A tryptophan in a loop is the most distinctive residue of this site on a HutD-family protein from Alcaligenaceae, the target of an 84-residue minibinder. All structures and outcomes here are computed predictions, and none has been measured.

Target sequence: METTLHYIPASDLHATPWKNGGGSTKEVFSYPPQSDFETFSWRISIAAVEQAGPFSSFPGIDRHIVLIAGQSMVLHHLNAERSHRLLPFQPFAFAGEDAIECELPTGPTFDFNLMVRRSAGQGDVVCWHQPHQEKLRMGHYVFHSAQGNHSLTLDQQHMPLKAGDSLYVTVSSTSSTLHSIPQSTDSALVVAHIQLLNP

Starting binder: SLKEEILELETDKKTAEEFLEFYKKNIKGMKNLELFRLLLKVGRKIVKKLKEKGSEKDIEIAKELNQVAKEAIKEGSKENFFEF

The predicted pose of the binder on its target:
């Protein structure tokens, strides 16, 4: 099996309004392809959050959220009676069954969201702001150009990402090396890595 | 109106027990999301006030308010609220 690449331009993403009118969500990718909310192993989405309110609960799903536009969001964890201030490009992990209510003290936000079914695998999210070189681990990667443009090179393949674009990479064999070169100041690349328990 | 009644919960006109009963009656199964969000916000303010008072009874009521809110949010998700 070989490392594979799939380019996901921002223009392919379609916003779905929430039932309540408080925002909308664009699905970036759902694995396996053509899975739905009941069958995905992992899912990446970008939400436009326009009003404060409760998060939906997703039992059995581990979540990673990143504020990618806006200045802050406050997450109230009713189970633990704690609050967390989410700041730009600082990934935050929580369980999908947590009872979360959010506030928007600085107005609307855009949020990158990774969901991984706990029985299917594990995920992690980091953010890169500078030129970066990384030997990729086995599994699935999504690179999202959240702020600015990025020139990505995987081994000898060049993939320019404009702001809002994503690159999905599957790593099924030994060493592939990714280089990321930001094409602007104040850049941010969101990097999700998912390891499935049963590949 | 129910909105006006929710906003009046922030006054000191009700005992903690009366607030808890109003909260339970109105938040579980509420379909109007503006009012649902407002009631959650008011509930959090009341929980903070009860914890600041600090009596054993106040703390128990605060815990019950949080549990009711947790159940109401969970029930709403079963009705296919999309995640962010």
């Amino acid at each position: 099996m070989e490392t594979t690449l799939h380019y996901i331009p921002a223009s392919d993403l379609h916003a779905t309004p929430w039932k309540n009118g408080g925002g909308s969500t664009k699905e970036v990718f759902s694995y396996p392809p053509q899975s739905d909310f009941e069958t995905f192993s992992w899912r990446i989405s970008i939400a436009a959050v326009e009003q404060a309110g409760p998060f939906s609960s997703f039992p059995g799903i581990d979540r990673h959220i990143v504020l990618i536009a806006g200045q802050s969001m406050v997450l109230h964890h009713l189970n633990a009676e704690r609050s967390h201030r989410l700041l730009p490009f600082q990934p935050f992990a929580f369980a999908g069954e947590d009872a979360i209510e959010c506030e928007l003290p600085t107005g609307p936000t855009f949020d990158f969201n990774l969901m991984v079914r706990r029985s299917a695998g594990q995920g992690d999210v980091v953010c890169w702001h500078q030129p970066h070189q990384e030997k990729l681990r086995m599994g699935h990667y999504v690179f999202h150009s959240a702020q600015g443009n990025h020139s990505l090179t995987l081994d000898q393949q060049h993939m320019p990402l404009k702001a809002g674009d994503s690159l999905y990479v599957t790593v099924s064999s030994t060493s592939s090396t990714l280089h990321s070169i930001p094409q602007s100041t104040d850049s941010a690349l969101v990097v999700a890595h998912i390891q499935l328990l049963n590949p | 109106s129910l909105k006006e009644e929710i906003l009046e919960l922030e006054t000191d006109k009700k005992t903690a027990e009366e607030f808890l009963e109003f909260y339970k009656k109105n938040i579980k199964g509420m379909k109007n999301l503006e009012l649902f969000r407002l009631l959650l916000k008011v509930g959090r303010k009341i929980v903070k006030k009860l914890k600041e008072k600090g009596s054993e009874k106040d703390i128990e009521i605060a815990k019950e308010l949080n549990q009711v809110a947790k159940e109401a949010i969970k029930e709403g998700s079963k009705e296919n609220f999309f995640e962010f």

Each mutant is made from, and compared with, the parent, meaning the best design so far. The first parent is the starting binder, which has no reliable placement on the target.

Once F82V + E83V is made, the predicted interaction with the target is undermined. Valines replace an aromatic ring and an acid in the binder's C-terminal loop. Neither design docks convincingly, so contacts cannot explain the loss.

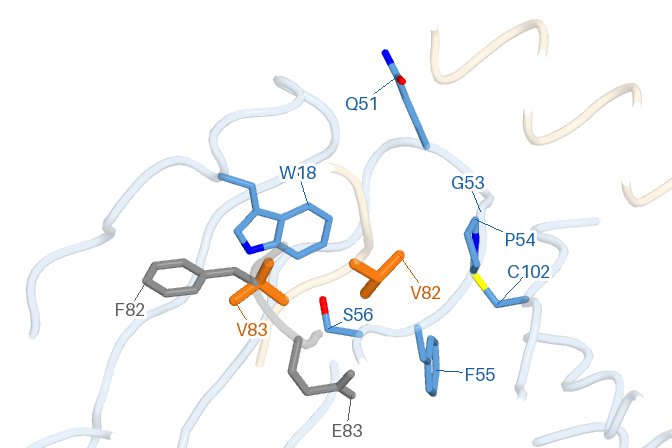
F82V + E83V near target Trp18, Pro54, Phe55 and Ser56, with the parent laid onto the new pose, old side chains gray, new ones orange and target residues blue. These views use one predicted model apiece and draw its polar contacts as dashes; the text counts only contacts that most of the models share.

The L40E + E83W mutant should bind the target less avidly than the parent. It puts a charge in place of a leucine in binder helix 3 and a bulky ring in the terminal loop. The pose stays uncertain, and neither mutation can be singled out.

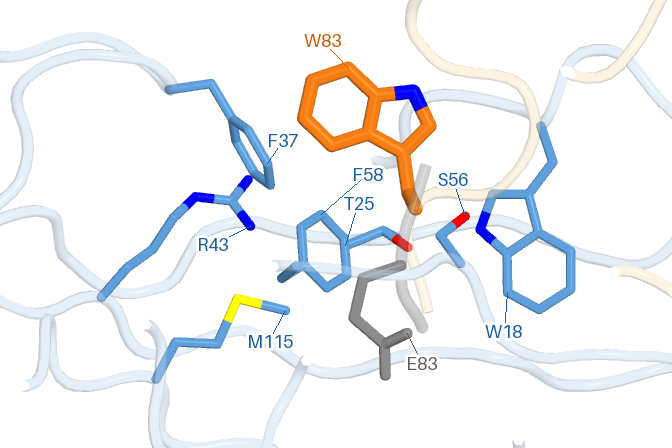
E83W with target Trp18, Thr25, Phe37, Arg43 and Phe58.

Against the target, the A69W mutant is predicted to perform worse than the parent. A methyl group in binder helix 4 becomes a large indole, with no dependable pose to show what it meets.

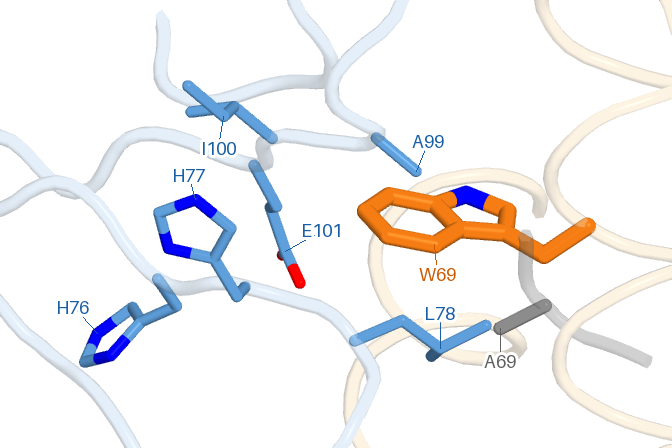
A69W with target His76, Leu78, Ala99 and Glu101.

The modelled complex with the R44S mutant is less tight than the parent's. Binder helix 3 gives up a long, positive side chain for a short, neutral one, but the placement is too doubtful to identify any lost contact.

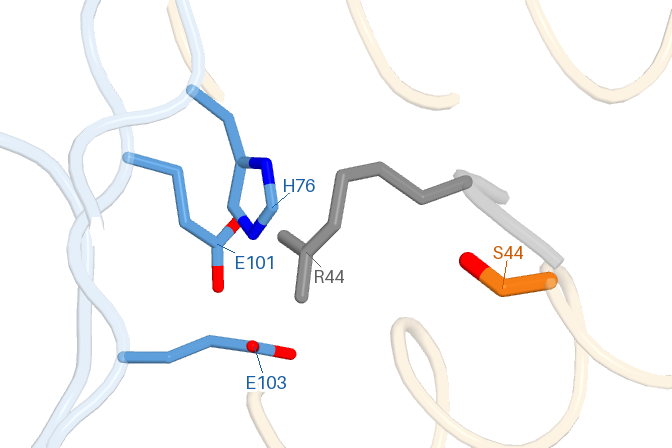
R44S with target His76, Glu101 and Glu103.

It seems from the prediction that the R44T + F81S mutant binds less strongly than the parent. The binder loses the same arginine, along with a ring in its terminal loop. Again there is no settled pose to interpret.

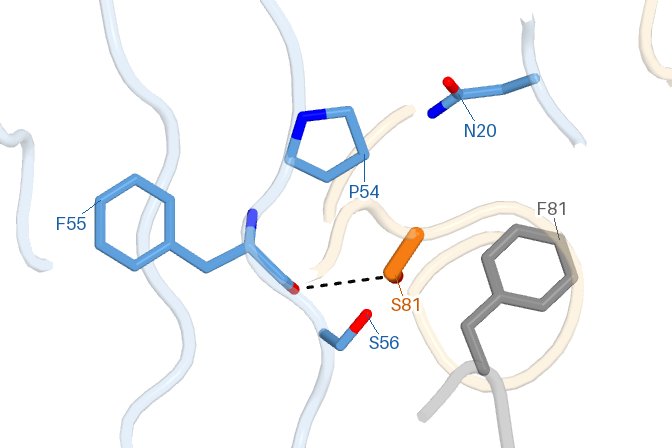
F81S near target Asn20, Pro54, Phe55 and Ser56, with the parent laid onto the new pose.

Once K51R is made, the binder is expected to grip the target far more tightly than the parent does. It now takes a defined pose, in which Arg51 of helix 3 forms a salt bridge with target Glu81. The charge is unchanged, so the gain plausibly comes from arginine's longer reach and its flat guanidinium group, which pairs well with a carboxylate. This mutant becomes the parent.

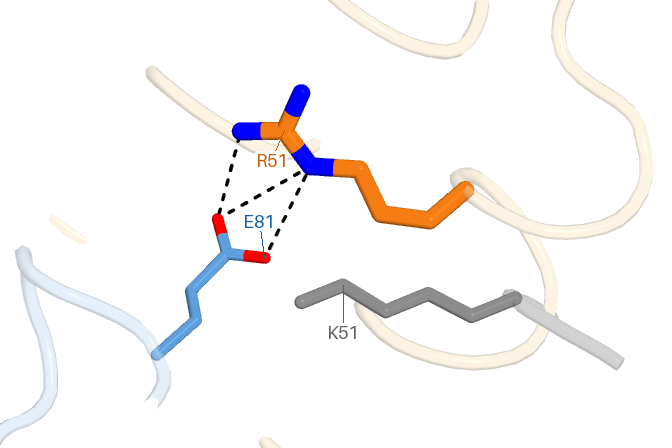
K51R with target Glu81.

With R37N + K70A, the predicted interaction is greatly strengthened. In binder helix 3, Arg37 rests against target Ala52, whereas Asn37 hydrogen-bonds to that residue's backbone. In helix 4, Lys70 lies against target Ala99, whereas Ala70 only grazes it and Asn79. Binder Ser77 gains a hydrogen bond to target Ser56, while binder Arg44, Ile73 and Glu83 lose contacts with target Leu78, Ala99 and Ser56, respectively. Shedding two long, positive side chains may let the helices settle better, though the credit cannot be divided. Both mutations are carried forward.

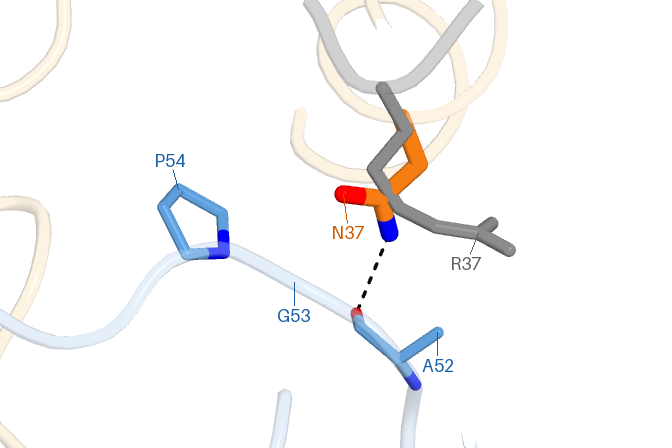
R37N with target Ala52, Gly53 and Pro54.

The F84E mutant should bind less avidly than the parent. The binder's terminal Phe84 sits among target Trp18, Ala47, Val49, Phe55, Asp111 and Asn113. Glu84 lies instead against target Thr25, Phe37, Phe58 and Met115, with a salt bridge to Arg43 and a hydrogen bond to Ser45. These new polar bonds apparently do not repay the removal of a ring from a largely hydrophobic pocket.

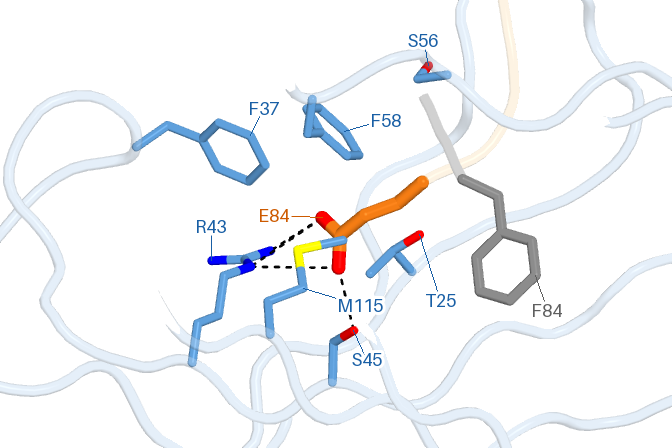
F84E with target Thr25, Phe37, Arg43, Ser45, Phe58 and Met115.

Against the target, L33H + F82D is computed to perform worse than the parent. In binder helix 3, His33 keeps leucine's contact with target Asn20 but not with Gln51. In the loop, Asp82 gives up the ring's packing against target Pro54 and Ser56, reaching Trp18 and the Lys19 backbone instead. Binder Phe81 also lets go of target Asn20. Lost nonpolar surface at either mutated position could be responsible.

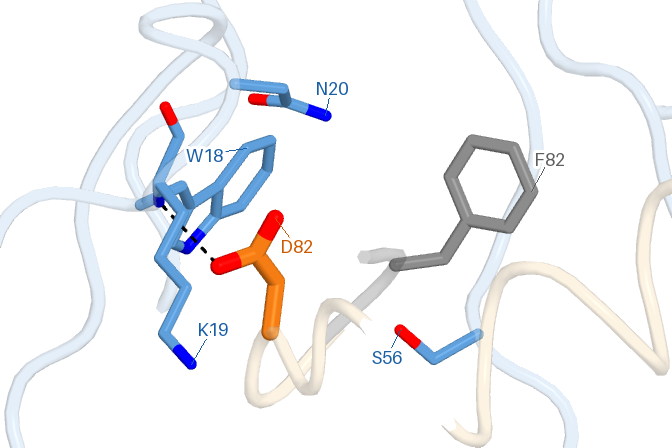
F82D near target Trp18, Lys19, Asn20 and Ser56, with the parent laid onto the new pose.

The complex with the V47N mutant is predicted to be much less tight than the parent's. Val47 in binder helix 3 only brushes target Glu81, and Asn47 has no lasting contact, so direct contacts hardly explain so large a drop. Binder Asn66, however, loses its hold on target Leu78. The valine may help keep helices 3 and 4 in position.

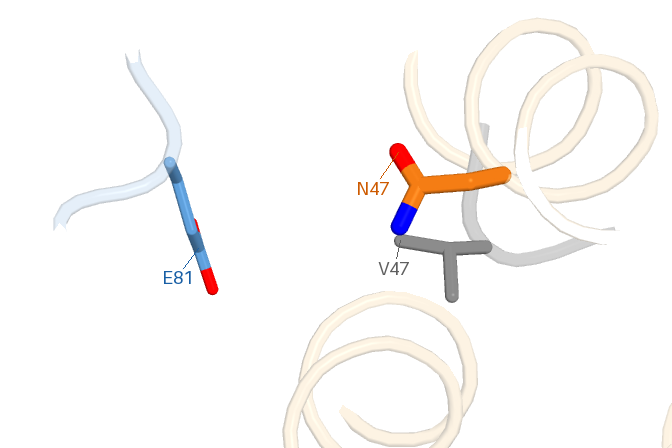
V47N with target Glu81.

The A70G + S77E mutant seems, as modelled, to bind far less strongly than the parent, and it has no reliable pose. In the parent, binder Ser77 fits against target Ser56 and Ser57, hydrogen-bonding to the first and to the backbone of the second. Glutamate may be too large there. Glycine removes only a light touch on target Asn79 and Ala99, but could destabilize binder helix 4.

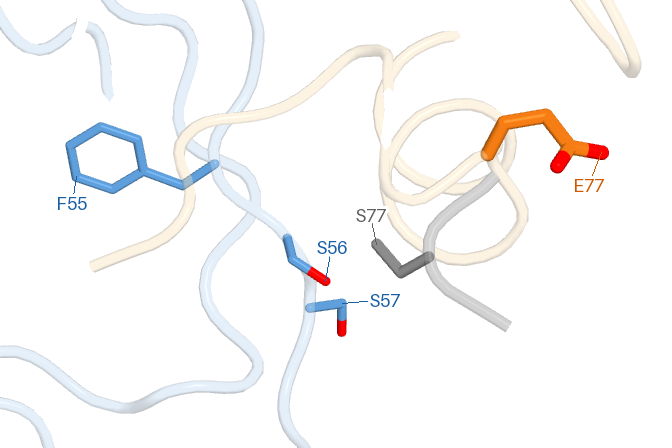
S77E near target Phe55, Ser56 and Ser57, with the mutant laid onto the parent's pose.

Once N37A + A70M is made, the binder is predicted to grip more tightly than the parent does. Binder Ala37 trades the hydrogen bond to target Ala52 for simple packing. Binder Met70 nestles against target Leu78, Asn79 and Ala99, a patch alanine scarcely reaches. Binder Arg44 gains a hydrogen bond to target His76, while binder Asn66 loses its packing with target Leu78 and binder Phe84 its backbone bond to target Arg63. A flexible, uncharged side chain probably suits the patch, although methionine is not tested alone. This mutant becomes the parent.

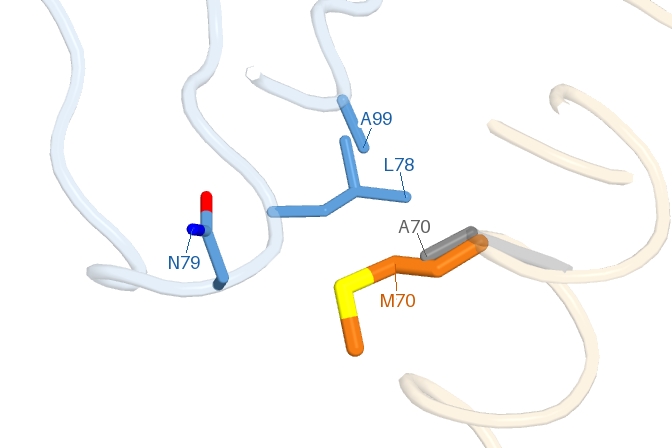
A70M with target Leu78, Asn79 and Ala99.

With L33W + R44F, the predicted interaction is severely undermined and the pose becomes uncertain. In the parent, binder Arg44 bonds to target His76 and forms salt bridges with Glu101 and Glu103, which phenylalanine cannot do. Tryptophan may also crowd target Asn20 and Gln51, where binder Leu33 fits.

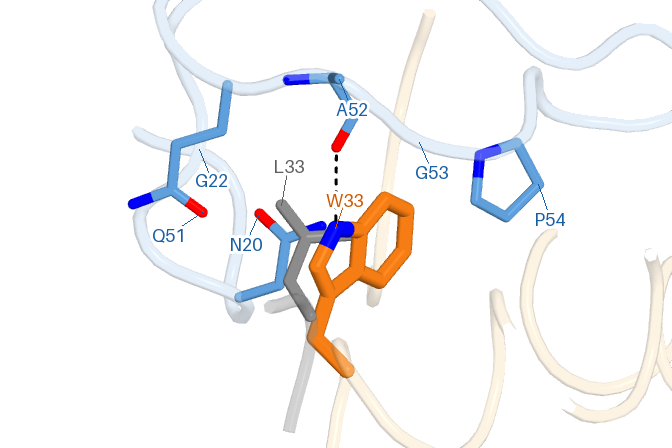
L33W with target Asn20, Gly22, Gln51 and Ala52.

The L33V mutant should bind far less avidly than the parent. Binder Val33 still meets target Asn20 but no longer Gln51, and binder Arg44 loses its hydrogen bond to target His76. Valine is shorter, beta-branched and less suited to a helix, which suggests that leucine's shape matters as well as its hydrophobicity.

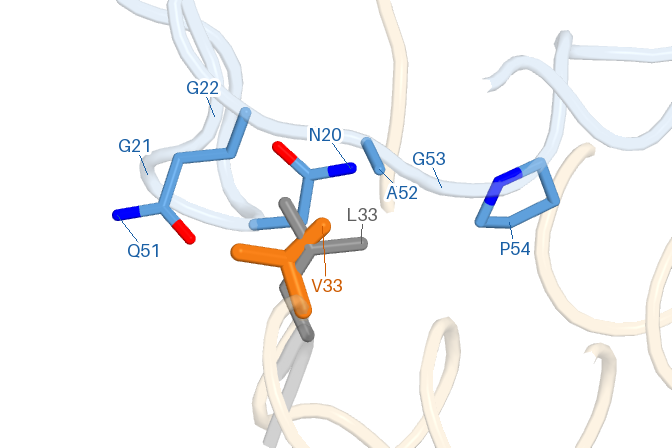
L33V with target Asn20, Gly21, Gly22 and Gln51.

Against the target, R44H + K74A is predicted to perform far worse than the parent. Binder His44 stays against target His76 but loses the hydrogen bond and the salt bridges to Glu101 and Glu103. A new backbone bond from binder Lys41 to target Glu101 does not make up for this. Lys74 in binder helix 4 only skims target Ser57 and Ala74 makes no stable contact, so the missing arginine is the likelier cause.

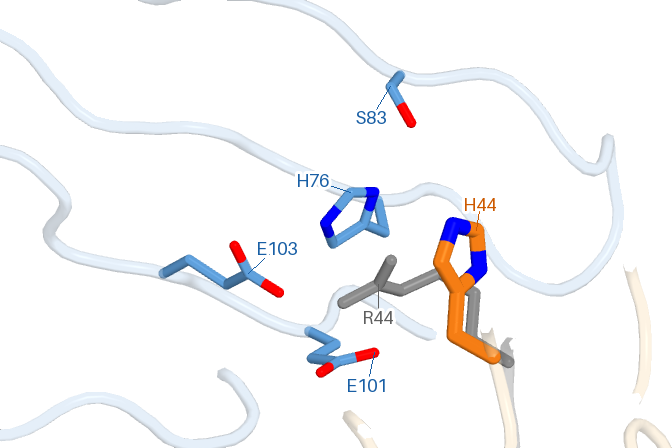
R44H with target His76, Ser83, Glu101 and Glu103.

The computed complex with the E79D + F84L mutant is less tight than the parent's. Binder Leu84 remains against target Trp18, Val49 and Phe55 and adds a backbone bond to Arg63, but misses Ala47 and Asn113. Asp79 in binder helix 4 lightly touches target Lys19, where glutamate has no regular partner, and binder Ser77 loses its hydrogen bond to target Ser56. Leucine probably underfills the pocket, though its effect is not isolated.

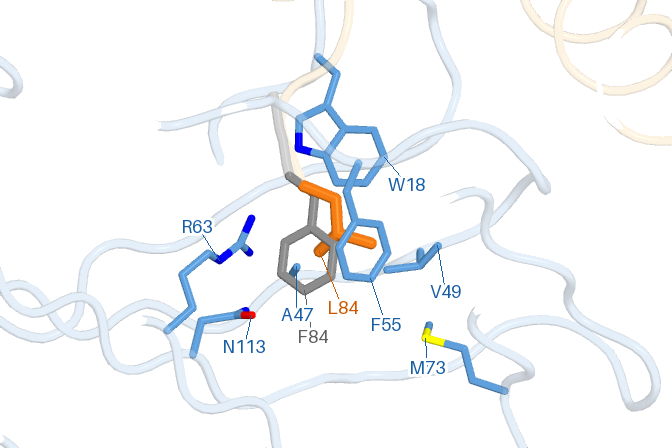
F84L with target Trp18, Ala47, Val49, Phe55, Arg63 and Asn113.

It seems from the prediction that the R44Q mutant binds far less strongly than the parent. This mutation alone leaves the binder without a trustworthy pose. Glutamine can form hydrogen bonds but is shorter and neutral, supporting the inference that target Glu101 and Glu103 call for a long, positive partner.

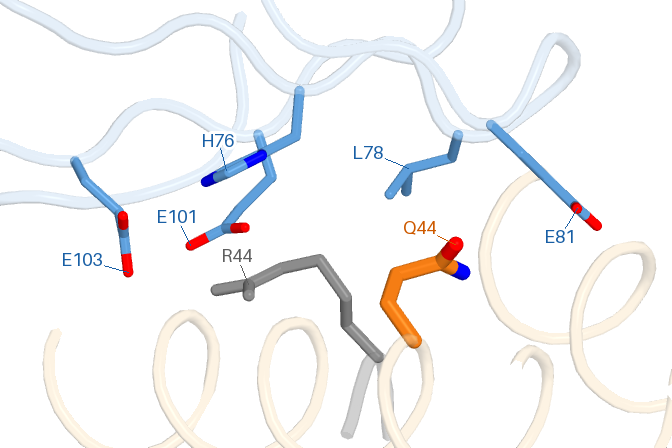
R44Q with target His76, Leu78, Glu81, Glu101 and Glu103.

Once K74S + E83K is made, the binder is expected to grip more loosely than the parent does. Binder Ser74 drops the faint contact with target Ser57. Binder Lys83 stays against target Trp18 but exchanges glutamate's bond to the Lys19 backbone for bonds from its own backbone to Trp18 and Ser56. The backbone of binder Glu79 picks up target Lys19, while binder Arg44 and Ser77 lose their hydrogen bonds to target His76 and Ser56. Reversing the charge near a target lysine may shift the loop, but either mutation could contribute.

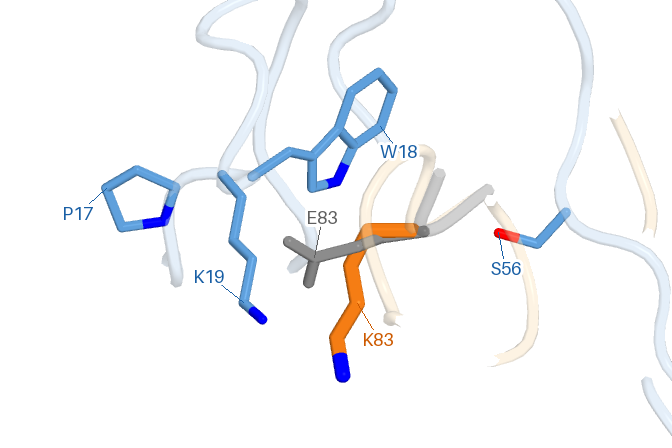
E83K with target Pro17, Trp18, Lys19 and Ser56.

The best design overall is the N37A + A70M mutant, which differs from the start by R37A + K51R + K70M. It has a confidently modelled interface and is predicted to bind far better than the starting binder.

Final sequence: SLKEEILELETDKKTAEEFLEFYKKNIKGMKNLELFALLLKVGRKIVKKLREKGSEKDIEIAKELNQVAMEAIKEGSKENFFEF

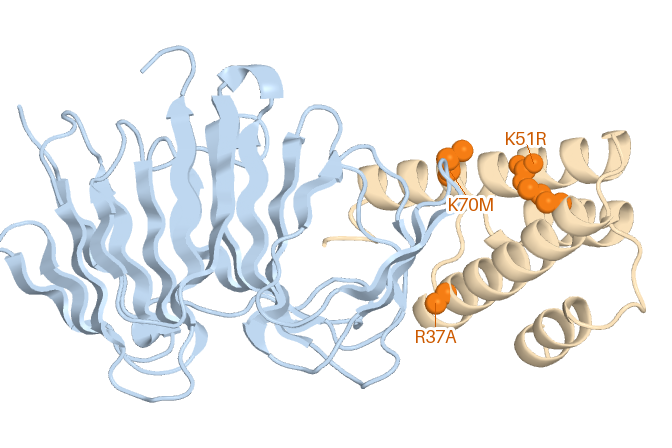
The whole final complex, with the target pale blue, the binder pale orange and the side chains of R37A + K51R + K70M as orange spheres.

For this target, the predictions favor a binder with arginines on helix 3 facing the target's acids: Arg51 for Glu81, and Arg44 for Glu101, Glu103 and neighboring His76. On the same helix they favor leucine at 33, against target Asn20 and Gln51, and valine at 47 despite its slight contact. At the binder's tail they favor aromatic Phe84 in the pocket around target Trp18, Val49 and Phe55.

Paired mutations point, less firmly, to a small residue at binder position 37, methionine at 70, serine at 77 and an intact Phe81, Phe82 and Glu83 in the loop. The changes predicted to be worth avoiding are lysine at 51, removal of the arginine at 44, a shorter or bulkier residue at 33, polar asparagine at 47, an acid or probably a smaller side chain at 84, and glycine at 70 together with glutamate at 77.